A minibinder for small nuclear ribonucleoprotein Sm D2

Our target is small nuclear ribonucleoprotein Sm D2, from Fagaceae.

Target sequence: MEEDVVKNEEEEFNTGPLSVLMMSVKNNTQVLINCRNNKKLLGRVRAFDRHCNMVLENVREMWTEVPKTGKGKKKAHPVNKDRFISKMFLRGDSVIIVLRNPK

Starting binder sequence: QEFYILVVLKKDDEEQIREIEKELEEAAHSNGFHFSKEQLKKIIDQIRHAFVDDGNKFKFYFTIPV

Predicted complex (target, then binder):
């Protein structure tokens, strides 16, 4: 019974909208994820569910900050930041879009 | 070359639609491509229809000349 449910879910993931994530799992390829916290994640999907909750590996997290000038009255120009995360969990409700194979 | 984009629309409200449109434009610009107003309208219409049919996920793709 549980195996049949898993197999049906896998067929859905191979042909439906979530195939974008499934292809990353199967082919070990990168995806670029735009998140609602103004961060972009470039990484590989290890696992996911129908709500776009994901386990990601070898992630480059990228964002932009506006530095404060000490006195705080004038905004400086944005600065691009990144960091590397070997493995992370991403809540599906943070996902806006997922781009497969940006290059 | 083809890009496949999964779009997540959790509610059919204008704030989320504008958010998605902004992110689509940014993704296109990062890859040397610009959506026309007509192209964006068609994509957004497809996303709204997919939301009605499939809940909250939409996949589409576009071709970038290389």
């Amino acid at each position: 019974m549980e195996e049949d449910v898993v197999k049906n879910e896998e067929e859905e993931f191979n042909t439906g909208p979530l195939s974008v994530l499934m292809m990353s799992v199967k082919n070990n390829t990168q995806v670029l994820i735009n998140c609602r916290n103004n961060k972009k994640l470039l990484g590989r999907v290890r696992a996911f569910d129908r709500h776009c909750n994901m386990v990601l590996e070898n992630v480059r997290e990228m964002w932009t900050e506006v530095p404060k000038t000490g006195k705080g009255k004038k905004k400086a120009h944005p600065v691009n930041k990144d960091r590397f995360i070997s493995k992370m969990f991403l809540r599906g409700d943070s996902v806006i879009i997922v781009l497969r194979n940006p290059k | 070359q083809e890009f496949y984009i999964l779009v997540v629309l959790k509610k059919d409200d204008e704030e989320q639609i504008r958010e998605i449109e902004k992110e689509l434009e940014e993704a296109a610009h990062s890859n040397g491509f610009h959506f026309s107003k007509e192209q964006l309208k068609k994509i957004i219409d497809q996303i709204r229809h997919a939301f009605v049919d499939d809940g909250n996920k939409f996949k589409f793709y576009f071709t970038i000349p290389v």

Every structure and outcome we discuss is a computed prediction, not a measurement.

Round one makes two substitutions in the binder's first strand, Ile5→Leu and Leu6→Glu. Ile5 rests against the target's Ile97 and Leu99, while Leu6 sits among its Pro17, Val20, Leu21 and Val98 and forms a backbone hydrogen bond with Val98. The model expects binding to fall sharply, and cannot place the variant reliably. Burying a charge in that hydrophobic patch is a plausible cause, though the two changes are not separated.

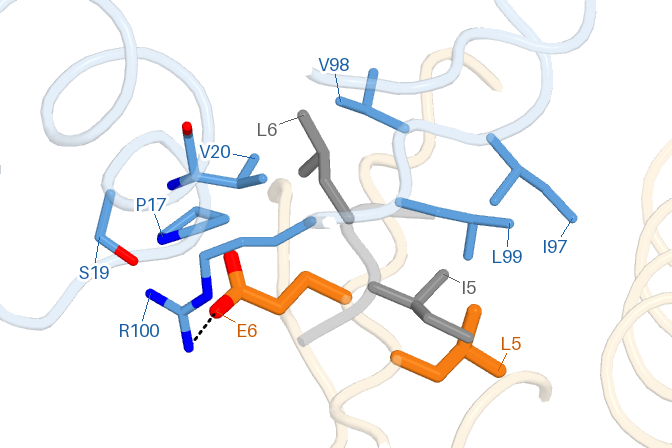
Ile5→Leu and Leu6→Glu near the target's Pro17, Val20 and Ile97 to Leu99, with old side chains gray, new ones orange and target residues blue. Throughout, dashed lines are the polar contacts of just the one model drawn; the discussion ignores those that don't recur across predictions.

Round two pairs Leu6→Ile, at that same patch, with Val7→Phe, where the valine touches the target's Ile97. Predicted recognition is poorer, again with no trustworthy pose. Both residues stay hydrophobic, so shape may be the difficulty.

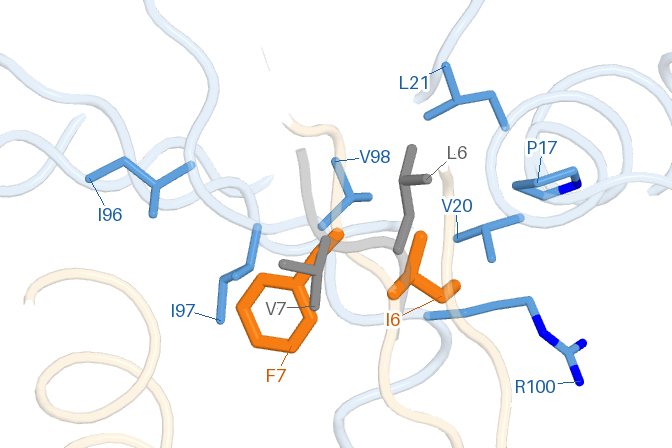
Leu6→Ile and Val7→Phe, laid onto the earlier pose, near the target's Val20, Leu21, Ile97 and Val98.

Round three tries Ala27→Ile in the binder's helix, where the alanine only grazes the target's Ile97. What we see in the prediction is steady binding. The isoleucine reaches the target's Asn34, Ile97 and Leu99, and Ile97 trades its contact with binder Ile5 for one with Leu24. Packing seems rearranged more than improved, and we keep the starting design.

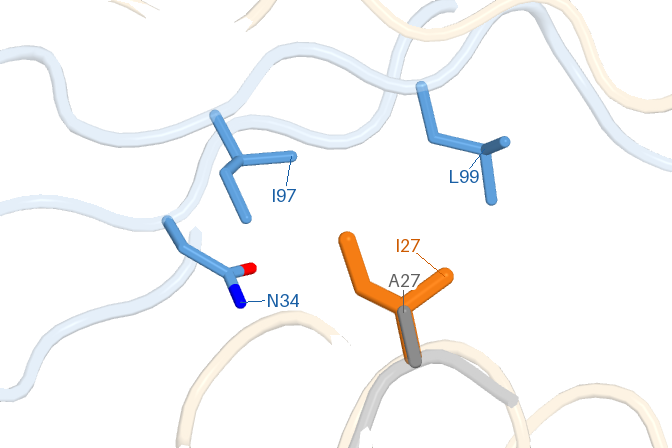
Ala27→Ile beside the target's Asn34, Ile97 and Leu99.

Round four takes Leu6→Ile alone, replacing the leucine nestled among the target's Pro17, Val20, Leu21 and Val98. The model estimates greatly diminished binding and settles on no dependable pose. Isoleucine is the same size as leucine but branches closer to the backbone, so this patch probably selects for shape as well as hydrophobicity.

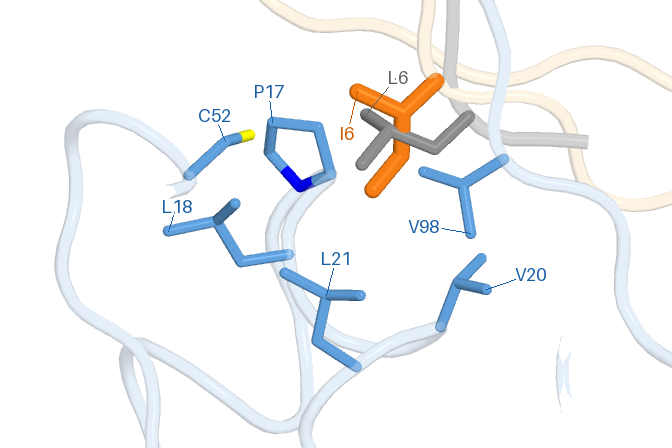
Leu6→Ile among the target's Pro17, Val20, Leu21 and Val98.

Round five combines Val8→Phe and Lys57→Tyr. Val8 touches the target's Val95 and makes a backbone hydrogen bond with its Ile96. Lys57, on the binder's second strand, lies along the target's Leu18 and Cys52 and hydrogen-bonds to the backbone of its Arg50. The variant is predicted to be strongly affinity-lowering, with its placement uncertain. Either ring might crowd the interface, and tyrosine may not reproduce the lysine's hydrogen bond.

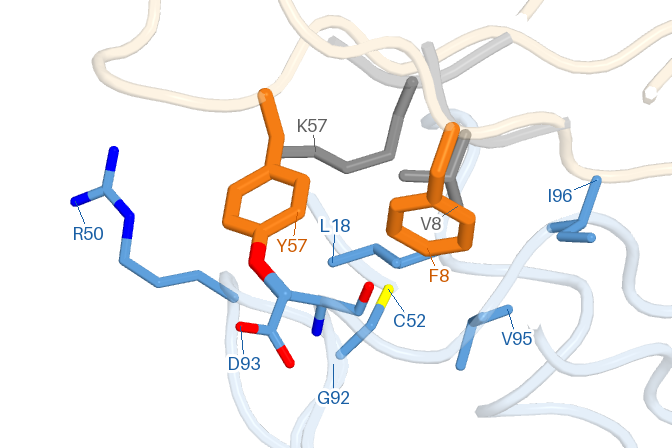
Val8→Phe and Lys57→Tyr near the target's Leu18, Arg50, Cys52, Val95 and Ile96.

Round six is Lys59→Arg, also on the second strand. The lysine contacts the target's Pro17 and Val20 and hydrogen-bonds to its Ser19. The model expects binding to hold. Arginine lies against the target's Pro17 and Leu18 and bonds to the Arg50 backbone instead, apparently an even trade between two long, positive side chains. The starting design stays.

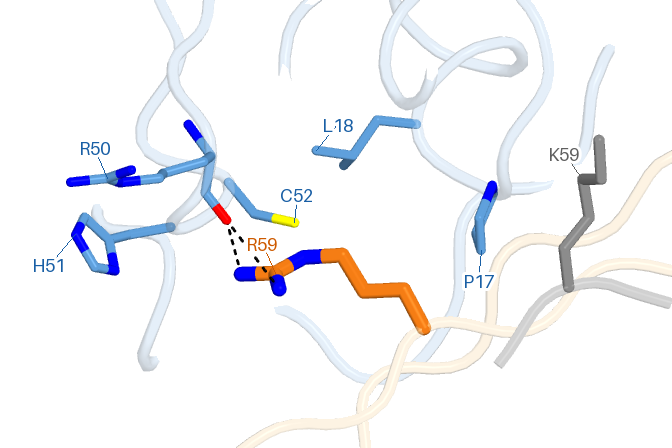
Lys59→Arg near the target's Pro17, Leu18 and Arg50, with the old binder laid onto the new pose.

Round seven tries Lys59→Arg together with Glu2→Lys, where the glutamate has no lasting contact with the target. Predicted recognition is better, and this becomes the best design so far. Arg59 now keeps the old lysine's contacts with the target's Pro17, Val20 and Ser19. Binder Gln1 gains the target's Pro102, while binder Glu23 loses a salt bridge to the target's Lys40. Since Arg59 alone was neutral, Lys2 seems to contribute, by itself or in combination, but it makes no stable contact that would explain how.

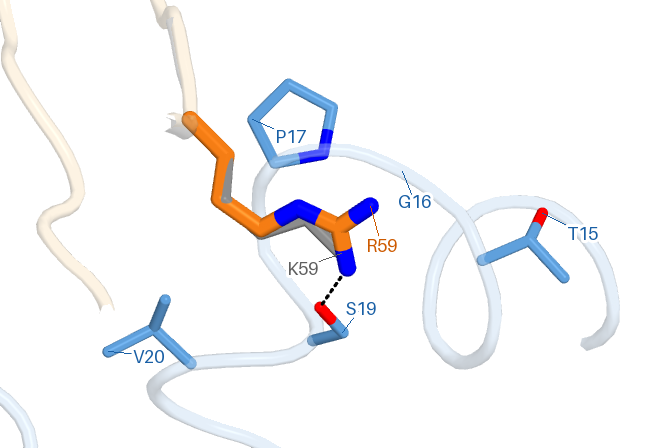
Lys59→Arg beside the target's Pro17, Ser19 and Val20.

Round eight, carrying both substitutions forward, adds Gln1→Leu and Glu19→Gln. Gln1 touches the target's Pro102, and Glu19, in the helix, lies against its Ile96 and Arg36, forming a salt bridge with the arginine. We see much looser predicted binding and no reliable pose. Neutral glutamine cannot keep that salt bridge, a likely cost, although Leu1 may share the responsibility.

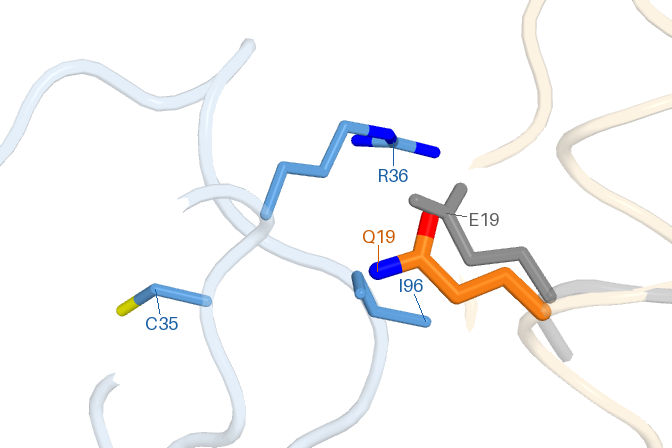
Glu19→Gln, laid onto the earlier pose, near the target's Arg36 and Ile96.

Round nine brings Tyr4→Asn and Phe58→Ile. Tyr4 leans on the target's Arg100 and shares a backbone hydrogen bond with it, while Phe58 only brushes the target's Pro17. The model estimates a large loss of binding and leaves the pose in doubt. Removing two aromatic rings could weaken the interface or the binder's own fold, and we cannot say which substitution matters more.

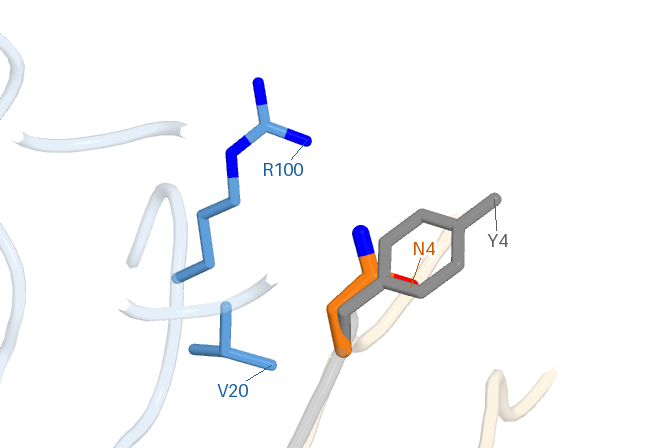
Tyr4→Asn near the target's Val20 and Arg100.

Round ten is Glu23→Gly, in the helix. The glutamate hydrogen-bonds to the target's Asn34 and presses against its Ile96 and Ile97. The variant is predicted to be strongly affinity-enhancing, and becomes the best design so far. Glycine itself makes only faint contact, but binder Gln16, Leu24 and Ala27 now meet the target's Arg36, Ile97 and Leu99, respectively. Binder Ile5 slips off Ile97, and Glu19 loses its packing against Arg36 while keeping the salt bridge. Glycine usually destabilizes a helix, yet here removing a charged side chain from beside two isoleucines probably lets the helix settle more snugly.

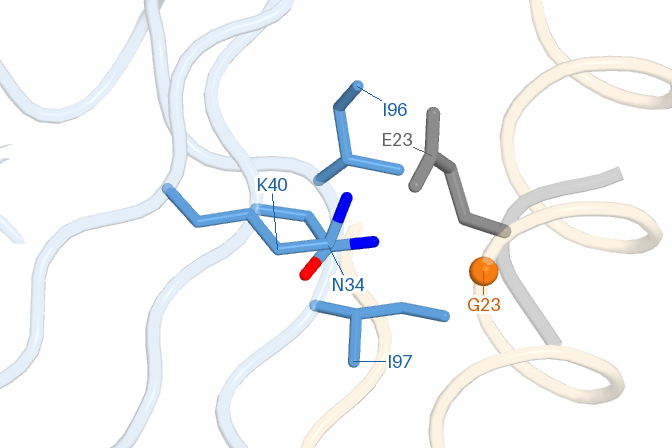
Glu23→Gly facing the target's Asn34, Lys40, Ile96 and Ile97.

Round eleven, with Gly23 retained, tries Ile5→Leu and Thr63→Leu. Ile5 now only skims the target's Val20 and Ile97 to Leu99, and Thr63 has no persistent partner there. The model expects binding to fall steeply. The pose shifts: Leu5 takes over from Leu6 against the target's Pro17 and Val20 and bonds to the Val98 backbone, while Leu63 reaches Pro17. Binder Val7 now pairs with the target's Ile96, and Tyr4 loses its bond to Arg100. The strand appears to have slid by one residue into a less favorable register.

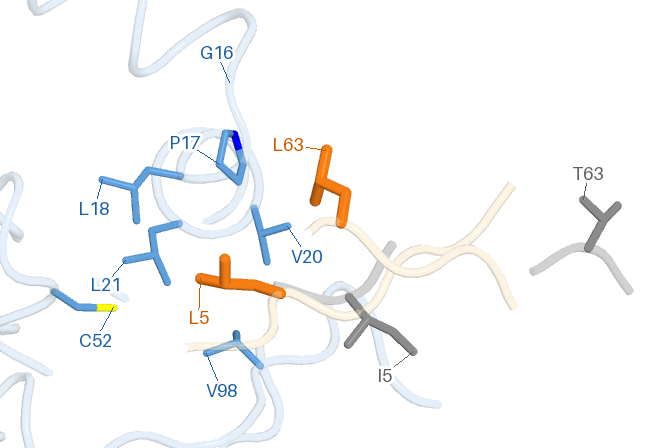
Ile5→Leu and Thr63→Leu near the target's Pro17, Val20 and Val98.

Round twelve returns to Ala27→Ile, now that the alanine rests on the target's Leu99. Predicted recognition is far poorer. Isoleucine still touches Leu99, and binder Tyr4 gains packing against the target's Arg100, but binder Lys57 loses the target's Pro17 and Leu18. This substitution was neutral alongside Glu23, so perhaps the resettled helix has no room for extra bulk.

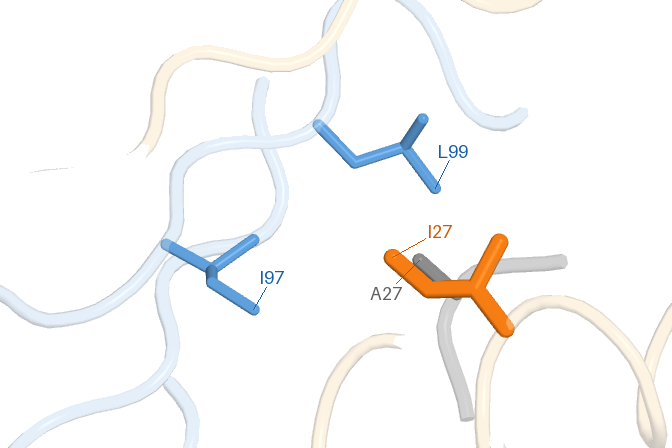
Ala27→Ile beside the target's Ile97 and Leu99.

Round thirteen introduces Tyr4→Glu and Ile64→Val. Tyr4 holds its backbone bond to the target's Arg100, and Ile64 makes no regular contact across the interface. The prediction shows much looser binding. Yet Glu4 keeps the bond and adds a salt bridge to Arg100, and binder Arg59 bonds to the target's Gly16 backbone, while Ala27 loses Leu99. An exposed salt bridge may be worth less than the lost ring and packing, though Val64 could also matter.

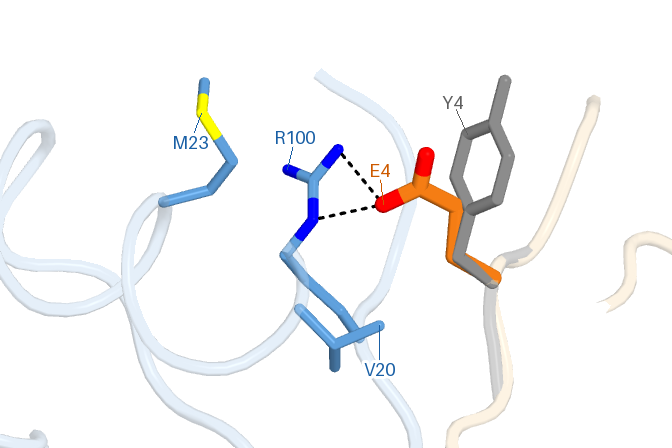
Tyr4→Glu near the target's Val20, Met23 and Arg100.

Round fourteen is Pro65→Arg, in the binder's tail, where the proline has no sustained contact with the target. The model estimates sharply diminished binding. Arginine finds no partner either, so the contacts do not explain this result.

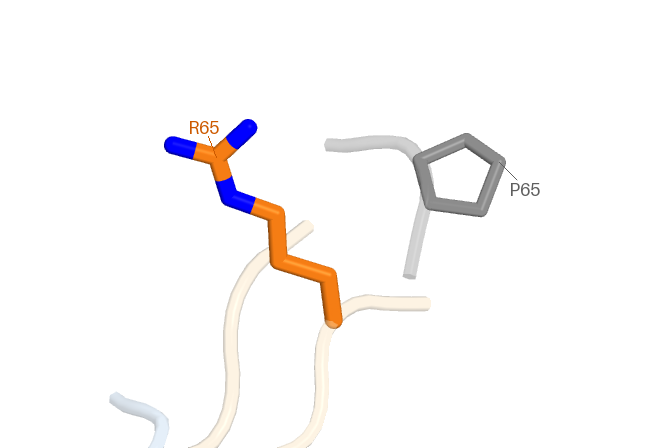
Pro65→Arg, with the old binder laid onto the new pose and no target residue close enough to draw.

Round fifteen makes Ile5→Val, at the residue lightly touching the target's Val20 and Ile97 to Leu99. The variant is predicted to be strongly affinity-lowering. Valine keeps those light contacts, and binder Tyr4 even gains packing against the target's Arg100. The interface offers no clear reason, so the missing methyl group may matter within the binder's own core.

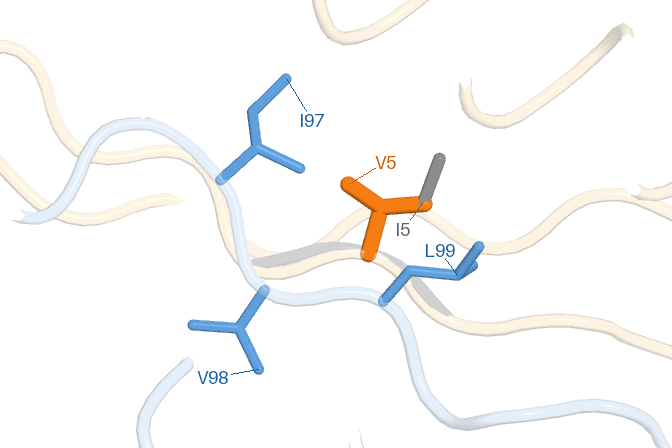
Ile5→Val beside the target's Ile97, Val98 and Leu99.

Round sixteen combines Phe3→Tyr and Ala27→Ile, whose original side chains touch the target's Pro102 and Leu99, respectively. The model expects binding to fall a long way. Tyr3 moves from Pro102 to Leu99, and Ile27 contacts both Ile97 and Leu99. Ile27 alone already brought a large predicted loss in this design, so we learn little about the tyrosine.

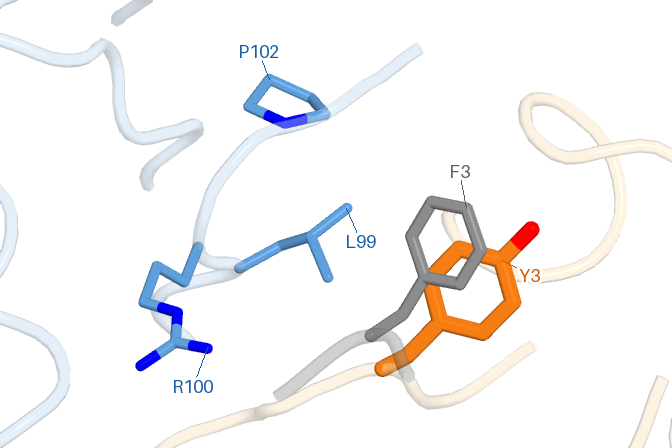
Phe3→Tyr near the target's Leu99, Arg100 and Pro102.

The best design overall comes from round ten and carries Glu2→Lys, Glu23→Gly and Lys59→Arg. Its interface is modelled with confidence, and its predicted binding is far better than that of the starting design.

Final binder sequence: QKFYILVVLKKDDEEQIREIEKGLEEAAHSNGFHFSKEQLKKIIDQIRHAFVDDGNKFRFYFTIPV

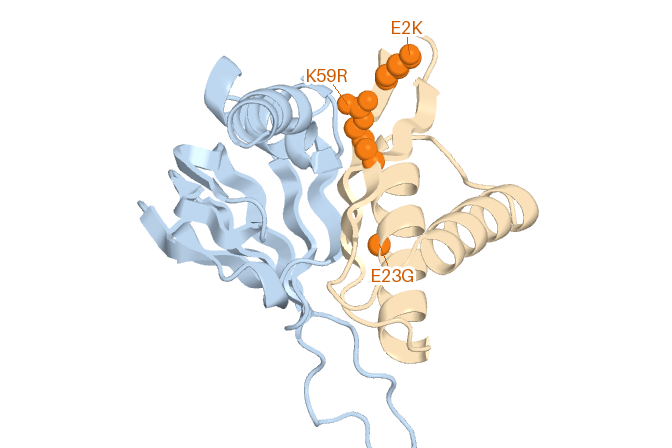
The final complex, with the target pale blue, the binder pale orange and the side chains that differ from the start as orange spheres.

So what does this target want? The predictions favor a binder strand paired with the target's own, through backbone hydrogen bonds from binder positions 4, 6 and 8 to the target's Arg100, Val98 and Ile96. They favor leucine specifically at 6, in the patch formed by the target's Pro17, Val20, Leu21 and Val98, and isoleucine at 5. Phe3, Tyr4 and Val8 seem worth keeping, although they were only changed in pairs.

On the helix, the predictions favor glycine at 23 with a small alanine at 27, letting Leu24 and Ala27 meet the target's Ile97 and Leu99. The binder's Glu19 and Glu26 supply negative charges for the target's Arg36 and Lys40. On the second strand, long, positive side chains at 57 and 59 lie across the target's surface around Pro17 and hydrogen-bond to its Arg50 backbone and Ser19.

The predictions argue against early branching or, probably, charge at 6, against bulk at 27 once Gly23 is present, and against assuming that residues away from the interface, such as Pro65, are free to change. Added contacts do not ensure better predicted binding, and the largest gain here comes from taking a side chain away.